# Mutational analysis of a nanobody modelled against an ABM domain-containing protein

The target was an ABM domain-containing protein from Streptomycetaceae.

Target sequence: MIVRVWEAPVVPGLMGEFCAMMAADVVPPIRQVDGCLGAELLCSTDPQEPRVLLVSRWRDEAALRGYAGPMWRVRPVWAEQELRYLLRAPRVSHFTPQG

Starting nanobody, numbered sequentially rather than by an antibody scheme: QVQLVETGGGLVQPGGSLRLSCTASGFTIIDAAMNWVRQAPGKGLEWLSGIFGRRGFTYYADSVKGRFTISRDNAKNTLYLQMNSLQPDDTAVYFCAKEKSGSISGGGNFDGFDYWGQGTQVTVSS

Backbone model:
Amino acid sequence: MIVRVWEAPVVPGLMGEFCAMMAADVVPPIRQVDGCLGAELLCSTDPQEPRVLLVSRWRDEAALRGYAGPMWRVRPVWAEQELRYLLRAPRVSHFTPQG
Amino acid sequence: QVQLVETGGGLVQPGGSLRLSCTASGFTIIDAAMNWVRQAPGKGLEWLSGIFGRRGFTYYADSVKGRFTISRDNAKNTLYLQMNSLQPDDTAVYFCAKEKSGSISGGGNFDGFDYWGQGTQVTVSS
Repeated sequence: MIVRVWEAPVVPGLMGEFCAMMAADVVPPIRQVDGCLGAELLCSTDPQEPRVLLVSRWRDEAALRGYAGPMWRVRPVWAEQELRYLLRAPRVSHFTPQG
Repeated sequence: QVQLVETGGGLVQPGGSLRLSCTASGFTIIDAAMNWVRQAPGKGLEWLSGIFGRRGFTYYADSVKGRFTISRDNAKNTLYLQMNSLQPDDTAVYFCAKEKSGSISGGGNFDGFDYWGQGTQVTVSS
């Protein structure tokens, strides 16, 4: 199992709107992707550091590559309309669960 | 008709530099996710770098980070790869490639790239 963490800093004042849009339109389709074992949006509680994490769990590398493409290790999946909410480029990182 | 044409390859000594160009036709490069990929002799494809979004977000493979720089000139519809500190292991055919069109939000998985250039040979040898 591979855990993928998509992280982005959010424009101050847009956190509520962005989190609502992500929860409604972005997260549910990810959960339906073949090999996705779950996905969860985390929104920061510190108003001085508005950012989100989209945490998704994947059966294996092949499943994750099917979702994110051959550059999955470094390239986030996103749409242009999401970018207007972000201060900087989104980043992805990957983990194996250890307990 | 979508076309991608790479230029700028050649022979260079270790430690040298080259700049590759990729001119696109049939689509507007700012509206696409564009990538550089290489294939060393007898090896599989290796993704190197990508640029996407209208703000031009850039991403690099660890093997080239700090040495290679992707950029684009939207007025010339051209993608660039500046390659510095070249080593013999960088010898390969270098391709520019366009990712498939469509949504790139959560459900926009790739089968890979839909259009490729013909490739340009880079040889790093003393």

Nothing was measured in the laboratory; all structures and effects on binding were computed.

1. The first variant carried F57W in CDR2. The starting design had no reliable placement on the target, so no contacts could be assigned to F57. The mutation was computed to be favorable, and the variant became the running best. W57 lay against target residues L83, L86, R88, A89 and P90. The broad indole ring probably covered this largely nonpolar patch more fully than a phenyl ring could.

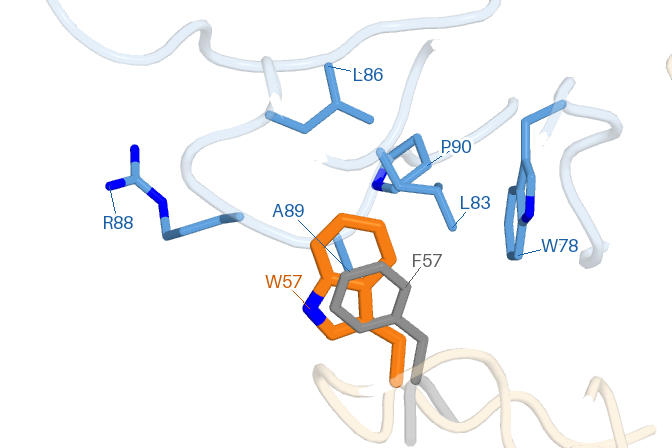
F57W is shown with the old side chain in gray, the new one in orange, and target residues W78, L83, L86, R88, A89 and P90 in blue. The close-ups each come from a single predicted structure, whose polar contacts are dashed; the text counts only contacts that most of the models share.

2. R55Y+G108T changed an arginine that hydrogen-bonded to the target backbone at L86 and L87, and a CDR3 glycine that grazed target R65 and G66. The predicted effect was negative, and neither mutation was kept. The variant could not be placed reliably. Tyrosine cannot reproduce arginine's array of hydrogen-bond donors, which may have mattered, although G108T could also have been responsible.

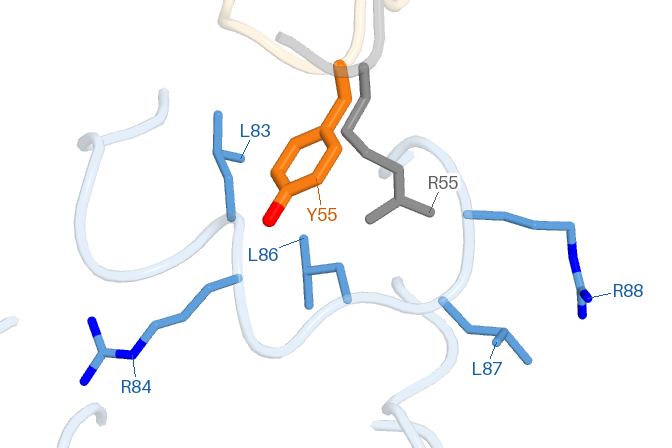
R55Y is shown with target L83, R84, L86, L87 and R88.

3. G102E+I104F altered CDR3, where G102 had no stable contact and I104 rested on target A79. The variant was predicted to bind more tightly and became the running best. E102 found no lasting partner, and F104 only brushed target V77 and W78. These sparse contacts did not explain the gain.

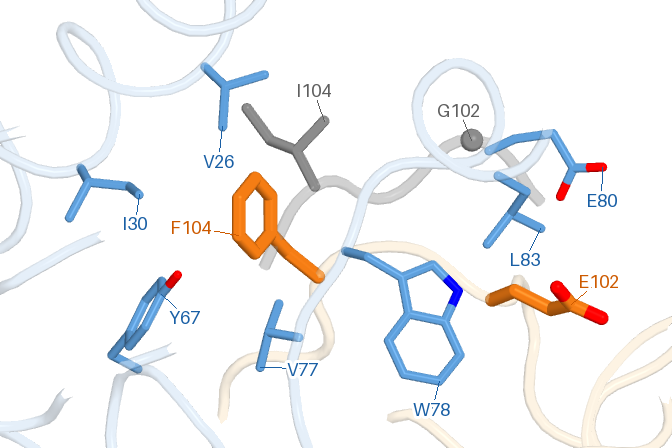
G102E+I104F is shown among target residues including Y67, V77, W78 and E80.

4. R54S removed a CDR2 arginine that made no persistent contact with the target. The result was a poorer predicted binder, and the running best kept R54. Serine made no persistent contact either, so the interface offered no direct explanation.

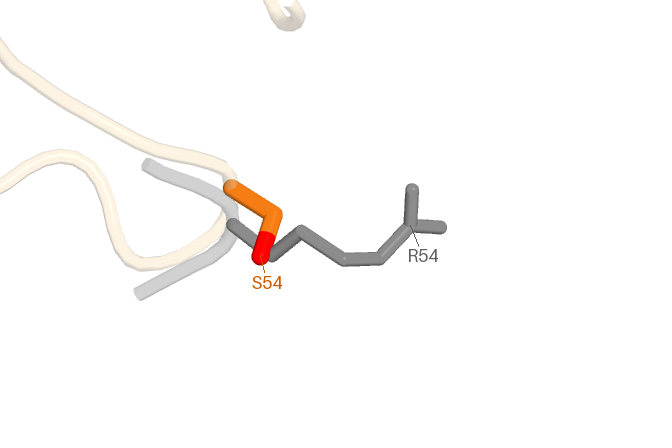
R54S is shown with no target residue near enough to be drawn.

5. F52Y+W57Q changed two CDR2 aromatics: F52, which lay against target R75 and W78, and W57, which covered the target patch from L83 to P90. The pair was computed to be strongly unfavorable and was discarded. No dependable binding mode emerged. Placing a polar amide over a mostly nonpolar surface was a plausible cause, but the added hydroxyl at position 52 was not tested separately.

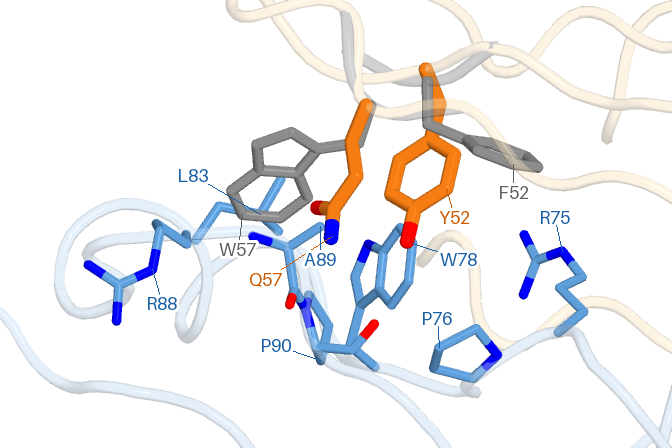
F52Y+W57Q is laid onto the earlier design's pose, beside target residues including R75, W78, L83 and P90.

6. Y59L+F104M+S105F+G108E replaced a tyrosine that contacted target P76 and W78 and hydrogen-bonded to the backbone of P90. The other three residues touched the target only lightly: F104 at V77 and W78, S105 at Y67, A68 and V77, and G108 at R65 and P70. The variant was predicted to bind much more weakly and was dropped. Its position on the target was uncertain. Loss of the tyrosine's ring and hydroxyl may have contributed, alongside the CDR3 changes.

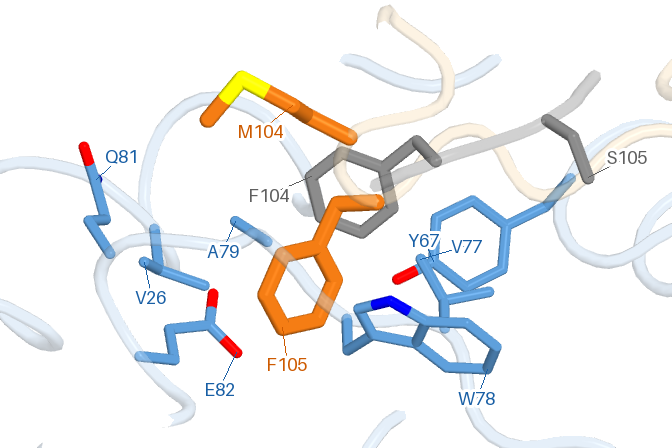
F104M+S105F is shown with target residues including Y67, V77, W78 and A79.

7. Y59V+E99D+S103V+G108E again changed Y59 and G108, together with E99, which formed a salt bridge with target R75, and S103, which had no stable contact. The predicted effect was strongly negative, leaving the running best unchanged. No reliable complex was obtained. Aspartate retains the charge of glutamate but has less reach, so a weakened salt bridge may have compounded the loss of Y59.

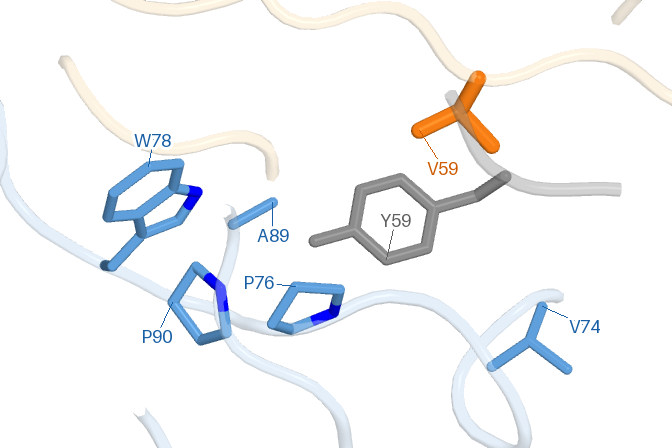
Y59V is shown with target V74, P76, W78, A89 and P90.

8. F52L+R55V+S103F+F113L altered the noncontacting S103 and three interface residues: F52 on target R75 and W78, R55 at the backbone of target L86 and L87, and F113 on target M71. This was a far poorer predicted binder and was not retained. It adopted no well-defined orientation. Valine cannot make side-chain hydrogen bonds, and the leucines offered less packing surface, so several losses may have accumulated.

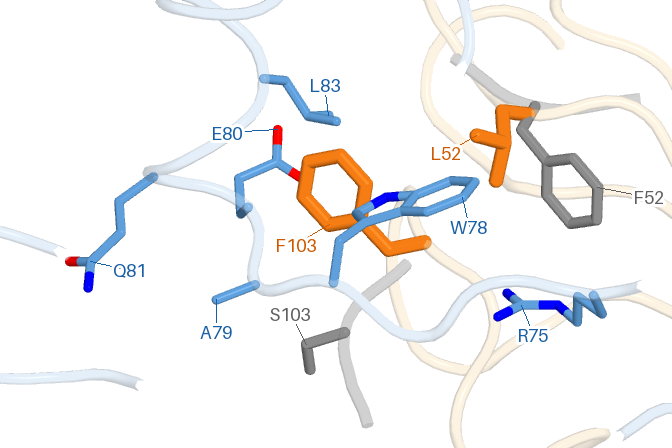
F52L+S103F is overlaid on the earlier design's pose, with target residues including R75, W78, A79 and E80.

9. F104I restored the original residue where phenylalanine skimmed target V77 and W78. The reversion was computed to be unfavorable, so F104 stayed. I104 made glancing contact with target R75 and W78, while binder R55 gained a hydrogen bond to the backbone of target L83. The comparison suggested that phenylalanine had contributed to the gain in variant 3, though the contacts did not show why.

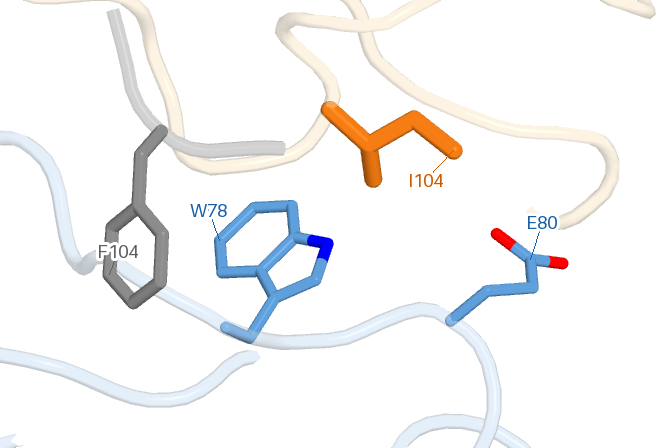
F104I is shown with target W78 and E80, with the old binder laid onto the new pose.

10. Y59I changed only the tyrosine that rested on target P76 and W78 and bonded to the backbone of P90. Predicted binding was much weaker, and the mutation was rejected. The nanobody no longer had a dependable placement. A branched aliphatic side chain apparently could not replace the flat ring and its hydroxyl, consistent with the leucine and valine variants.

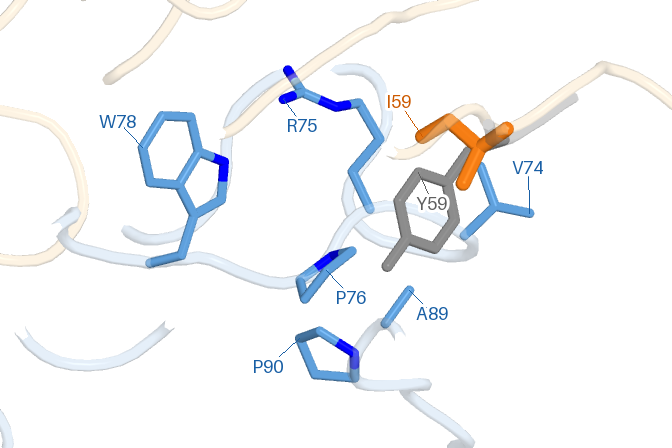
Y59I is shown with target V74, R75, P76, W78, A89 and P90.

11. E102W+S103L+S105Y+G108M enlarged four CDR3 residues. E102 and S103 had lacked stable contacts, while S105 had grazed target Y67, A68 and V77, and G108 target R65 and P70. The predicted effect was negative, and the set was discarded. W102 packed against and hydrogen-bonded to target E80, and L103 met target W78, but Y105 and M108 only brushed target Y67 and P70, respectively. Binder F110 lost its packing on target P70, suggesting that the added bulk disturbed the seating of the loop.

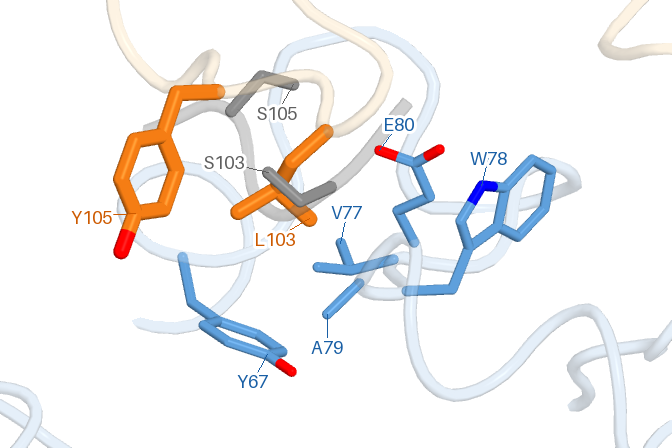
S103L+S105Y is shown with target Y67, V77, W78, A79 and E80.

12. W57F reverted the tryptophan that covered target L83, L86, R88, A89 and P90. The variant was predicted to bind more weakly, and W57 was retained. Phenylalanine kept the rest of the patch but no longer reached L86, supporting the inference that the larger ring fitted this surface better.

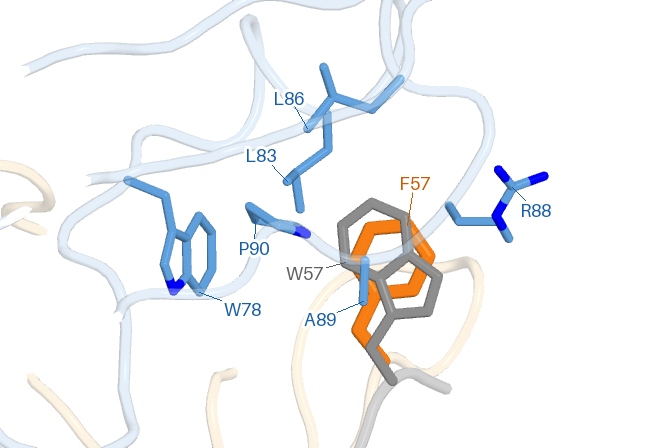
W57F is shown with target W78, L83, L86, R88, A89 and P90.

13. F52S+D111E removed the ring that lay against target R75 and W78 and lengthened a CDR3 aspartate with no stable contact. The combination was computed to be strongly unfavorable and was not carried forward. No binding mode could be assigned with confidence. Lost packing at position 52, an indirect effect of E111 on the loop, or both could have been responsible in this background.

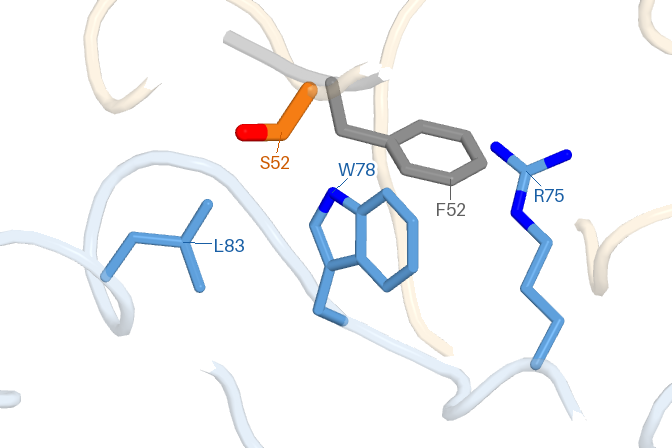
F52S is shown with target R75, W78 and L83.

14. F52W enlarged the same ring next to target R75 and W78. The predicted effect was strongly negative, and the running best stood. W52 still contacted both residues, so no missing partner accounted for the result. The site may have had too little room to accommodate an indole comfortably.

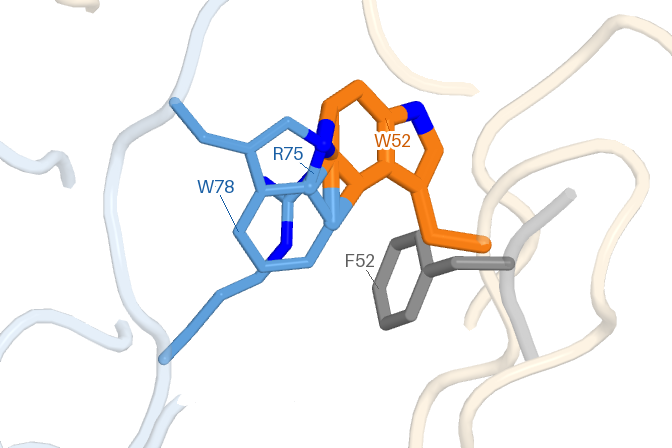
F52W is shown with target R75 and W78.

15. Y59F+G107K removed the hydroxyl from the tyrosine bonded to target P90 and replaced a glycine lying lightly against target R65, G66, G69 and P70. The variant was a poorer predicted binder and was set aside. F59 packed against target P76, W78 and A89 without the hydrogen bond, and K107 found no steady partner. Binder R55 also lost its bond to target L87, while F110 and F113 lost their packing on target P70 and M71. Retaining the ring may explain why the penalty was milder than for Y59I, although the two mutations were not separated.

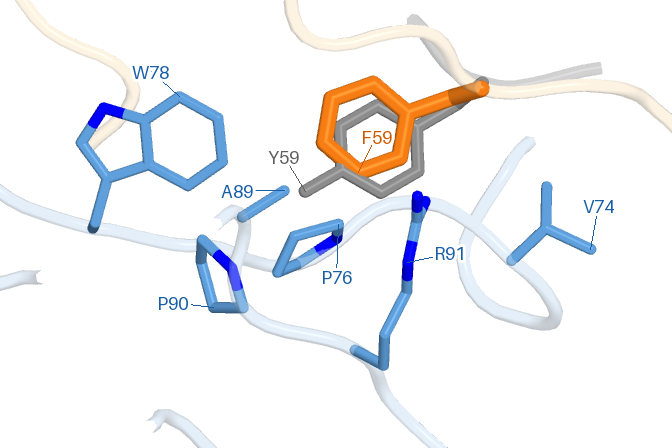
Y59F is shown with target V74, P76, W78, A89, P90 and R91.

16. F52S+R54S+S103G+G112T replaced the phenylalanine on target R75 and W78 and three residues without stable contacts. The variant was predicted to bind much more tightly and became the running best. S52 packed against target W78, S54 and G103 grazed target L83 and W78, respectively, and T112 had no steady partner. Target R75 gained a hydrogen bond from binder N35 and packing from framework W47. Binder R55 settled on target L83, although Y59 lost its contact with target W78. Smaller residues at 52 and 103 may have let the target seat more closely. Because F52S and R54S had each appeared in an unfavorable variant, the benefit seemed to depend on context, and no single mutation could be credited.

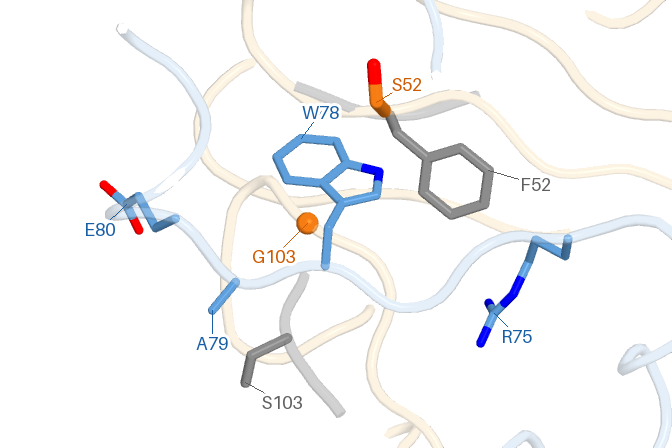
F52S+S103G is shown with target R75, W78, A79 and E80.

17. R55E+G103L+F104E+N109Y was made in this new background, where F104 packed against target R75 and W78 and shared a backbone hydrogen bond with W78. R55 engaged target L83, L86 and L87, while G103 and N109 skimmed target W78 and P70, respectively. The mutations were computed to be strongly unfavorable and were dropped. The complex became poorly defined. Glutamate at 55 could not donate hydrogen bonds to backbone carbonyls, and at 104 it removed an aromatic surface, either of which may have been costly.

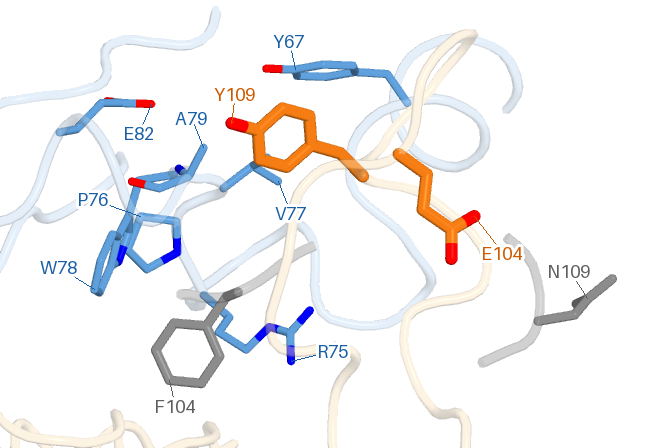
F104E+N109Y is laid onto the earlier design's pose, with target residues including Y67, R75, V77 and W78.

18. W57F+E102F+G103S+F104I changed four residues around target W78 and E80. W57 had covered W78 as well as the L83 to P90 patch, E102 had lain against the like-charged E80, and G103 and F104 had both touched W78. The result was a much poorer predicted binder, which was not kept. The nanobody shifted: F57 lacked the contacts with target W78 and L86, F102 met target A79, S103 grazed W78, and I104 moved to target P29. New contacts from binder G53, R55 and Y59 apparently did not offset these changes or the contacts lost by W47, S105 and F110. The result agreed with the individual reversions at 57 and 104.

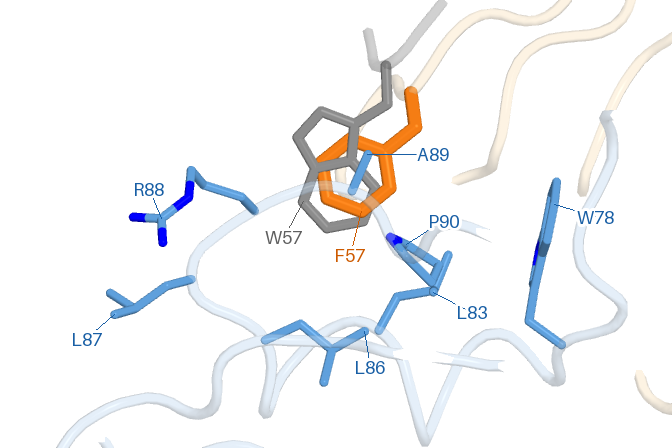
W57F is shown among target residues including W78, L83, L86, R88 and P90.

19. E102Q+F104M+S105T+G106L changed E102 beside target E80, F104 on target R75 and W78, S105, whose backbone bonded to R75, and G106, which brushed target Y67, A68, G69 and V77. The predicted effect was strongly negative, and the running best was unchanged. Q102 hydrogen-bonded to E80, L106 packed against Y67, A68 and V77, and binder R55 gained a bond to the backbone of target L83. However, M104 retained only R75, T105 merely grazed it, and binder W57 lost W78. The backbone hydrogen bonds from binder positions 104, 105 and 107 all disappeared, which probably outweighed the new side-chain contacts.

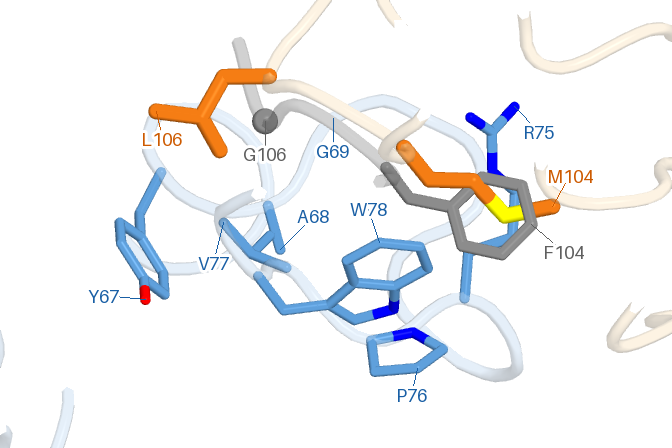
F104M+G106L is shown with target residues including Y67, A68, R75, V77 and W78.

The best design overall was variant 16, which carried F52S+R54S+F57W+G102E+S103G+I104F+G112T relative to the start. It was a far better predicted binder than the starting nanobody, and its interface was modelled with confidence.

Final sequence: QVQLVETGGGLVQPGGSLRLSCTASGFTIIDAAMNWVRQAPGKGLEWLSGISGSRGWTYYADSVKGRFTISRDNAKNTLYLQMNSLQPDDTAVYFCAKEKSEGFSGGGNFDTFDYWGQGTQVTVSS

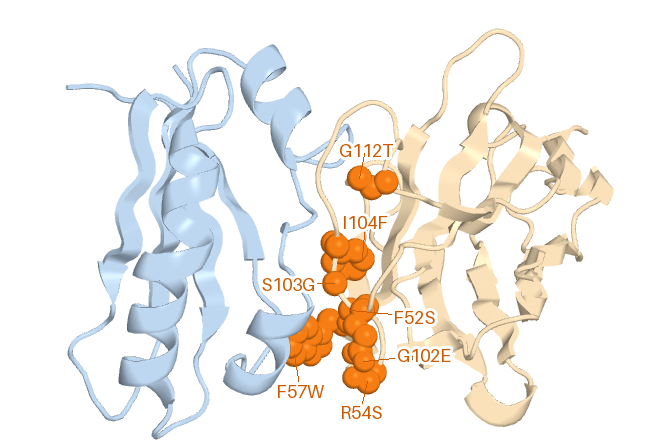
The whole final complex is shown with the target in pale blue, the binder in pale orange, and side chains that differ from the start as orange spheres.

The predictions favored a binder that surrounded target R75 and W78 and covered the adjacent L83 to P90 patch. In CDR2, single mutations supported tryptophan at 57 for broad packing and tyrosine at 59 for a ring combined with a hydrogen bond to the target backbone. Arginine at 55 also bonded to that backbone, though it was only changed alongside other residues. In CDR3, phenylalanine was preferred over isoleucine at 104. The modelled interface met target R75 with an acid at 99, an amide at 35 and an aromatic at 47, while binder F110 and F113 covered the nonpolar target surface at P70 and M71. Serine at 52 was favored only in combination with S54, G103 and T112.

The predictions disfavored tryptophan at 52, aliphatic residues at 59 and smaller side chains at 57. They also disfavored the combinations that removed R55 or added bulk at the small CDR3 residues 103 and 105 to 108. In that loop, preserving the backbone hydrogen bonds to target Y67, R75 and W78 appeared to matter more than adding side-chain contacts or relieving the like-charge pairing of binder E102 with target E80.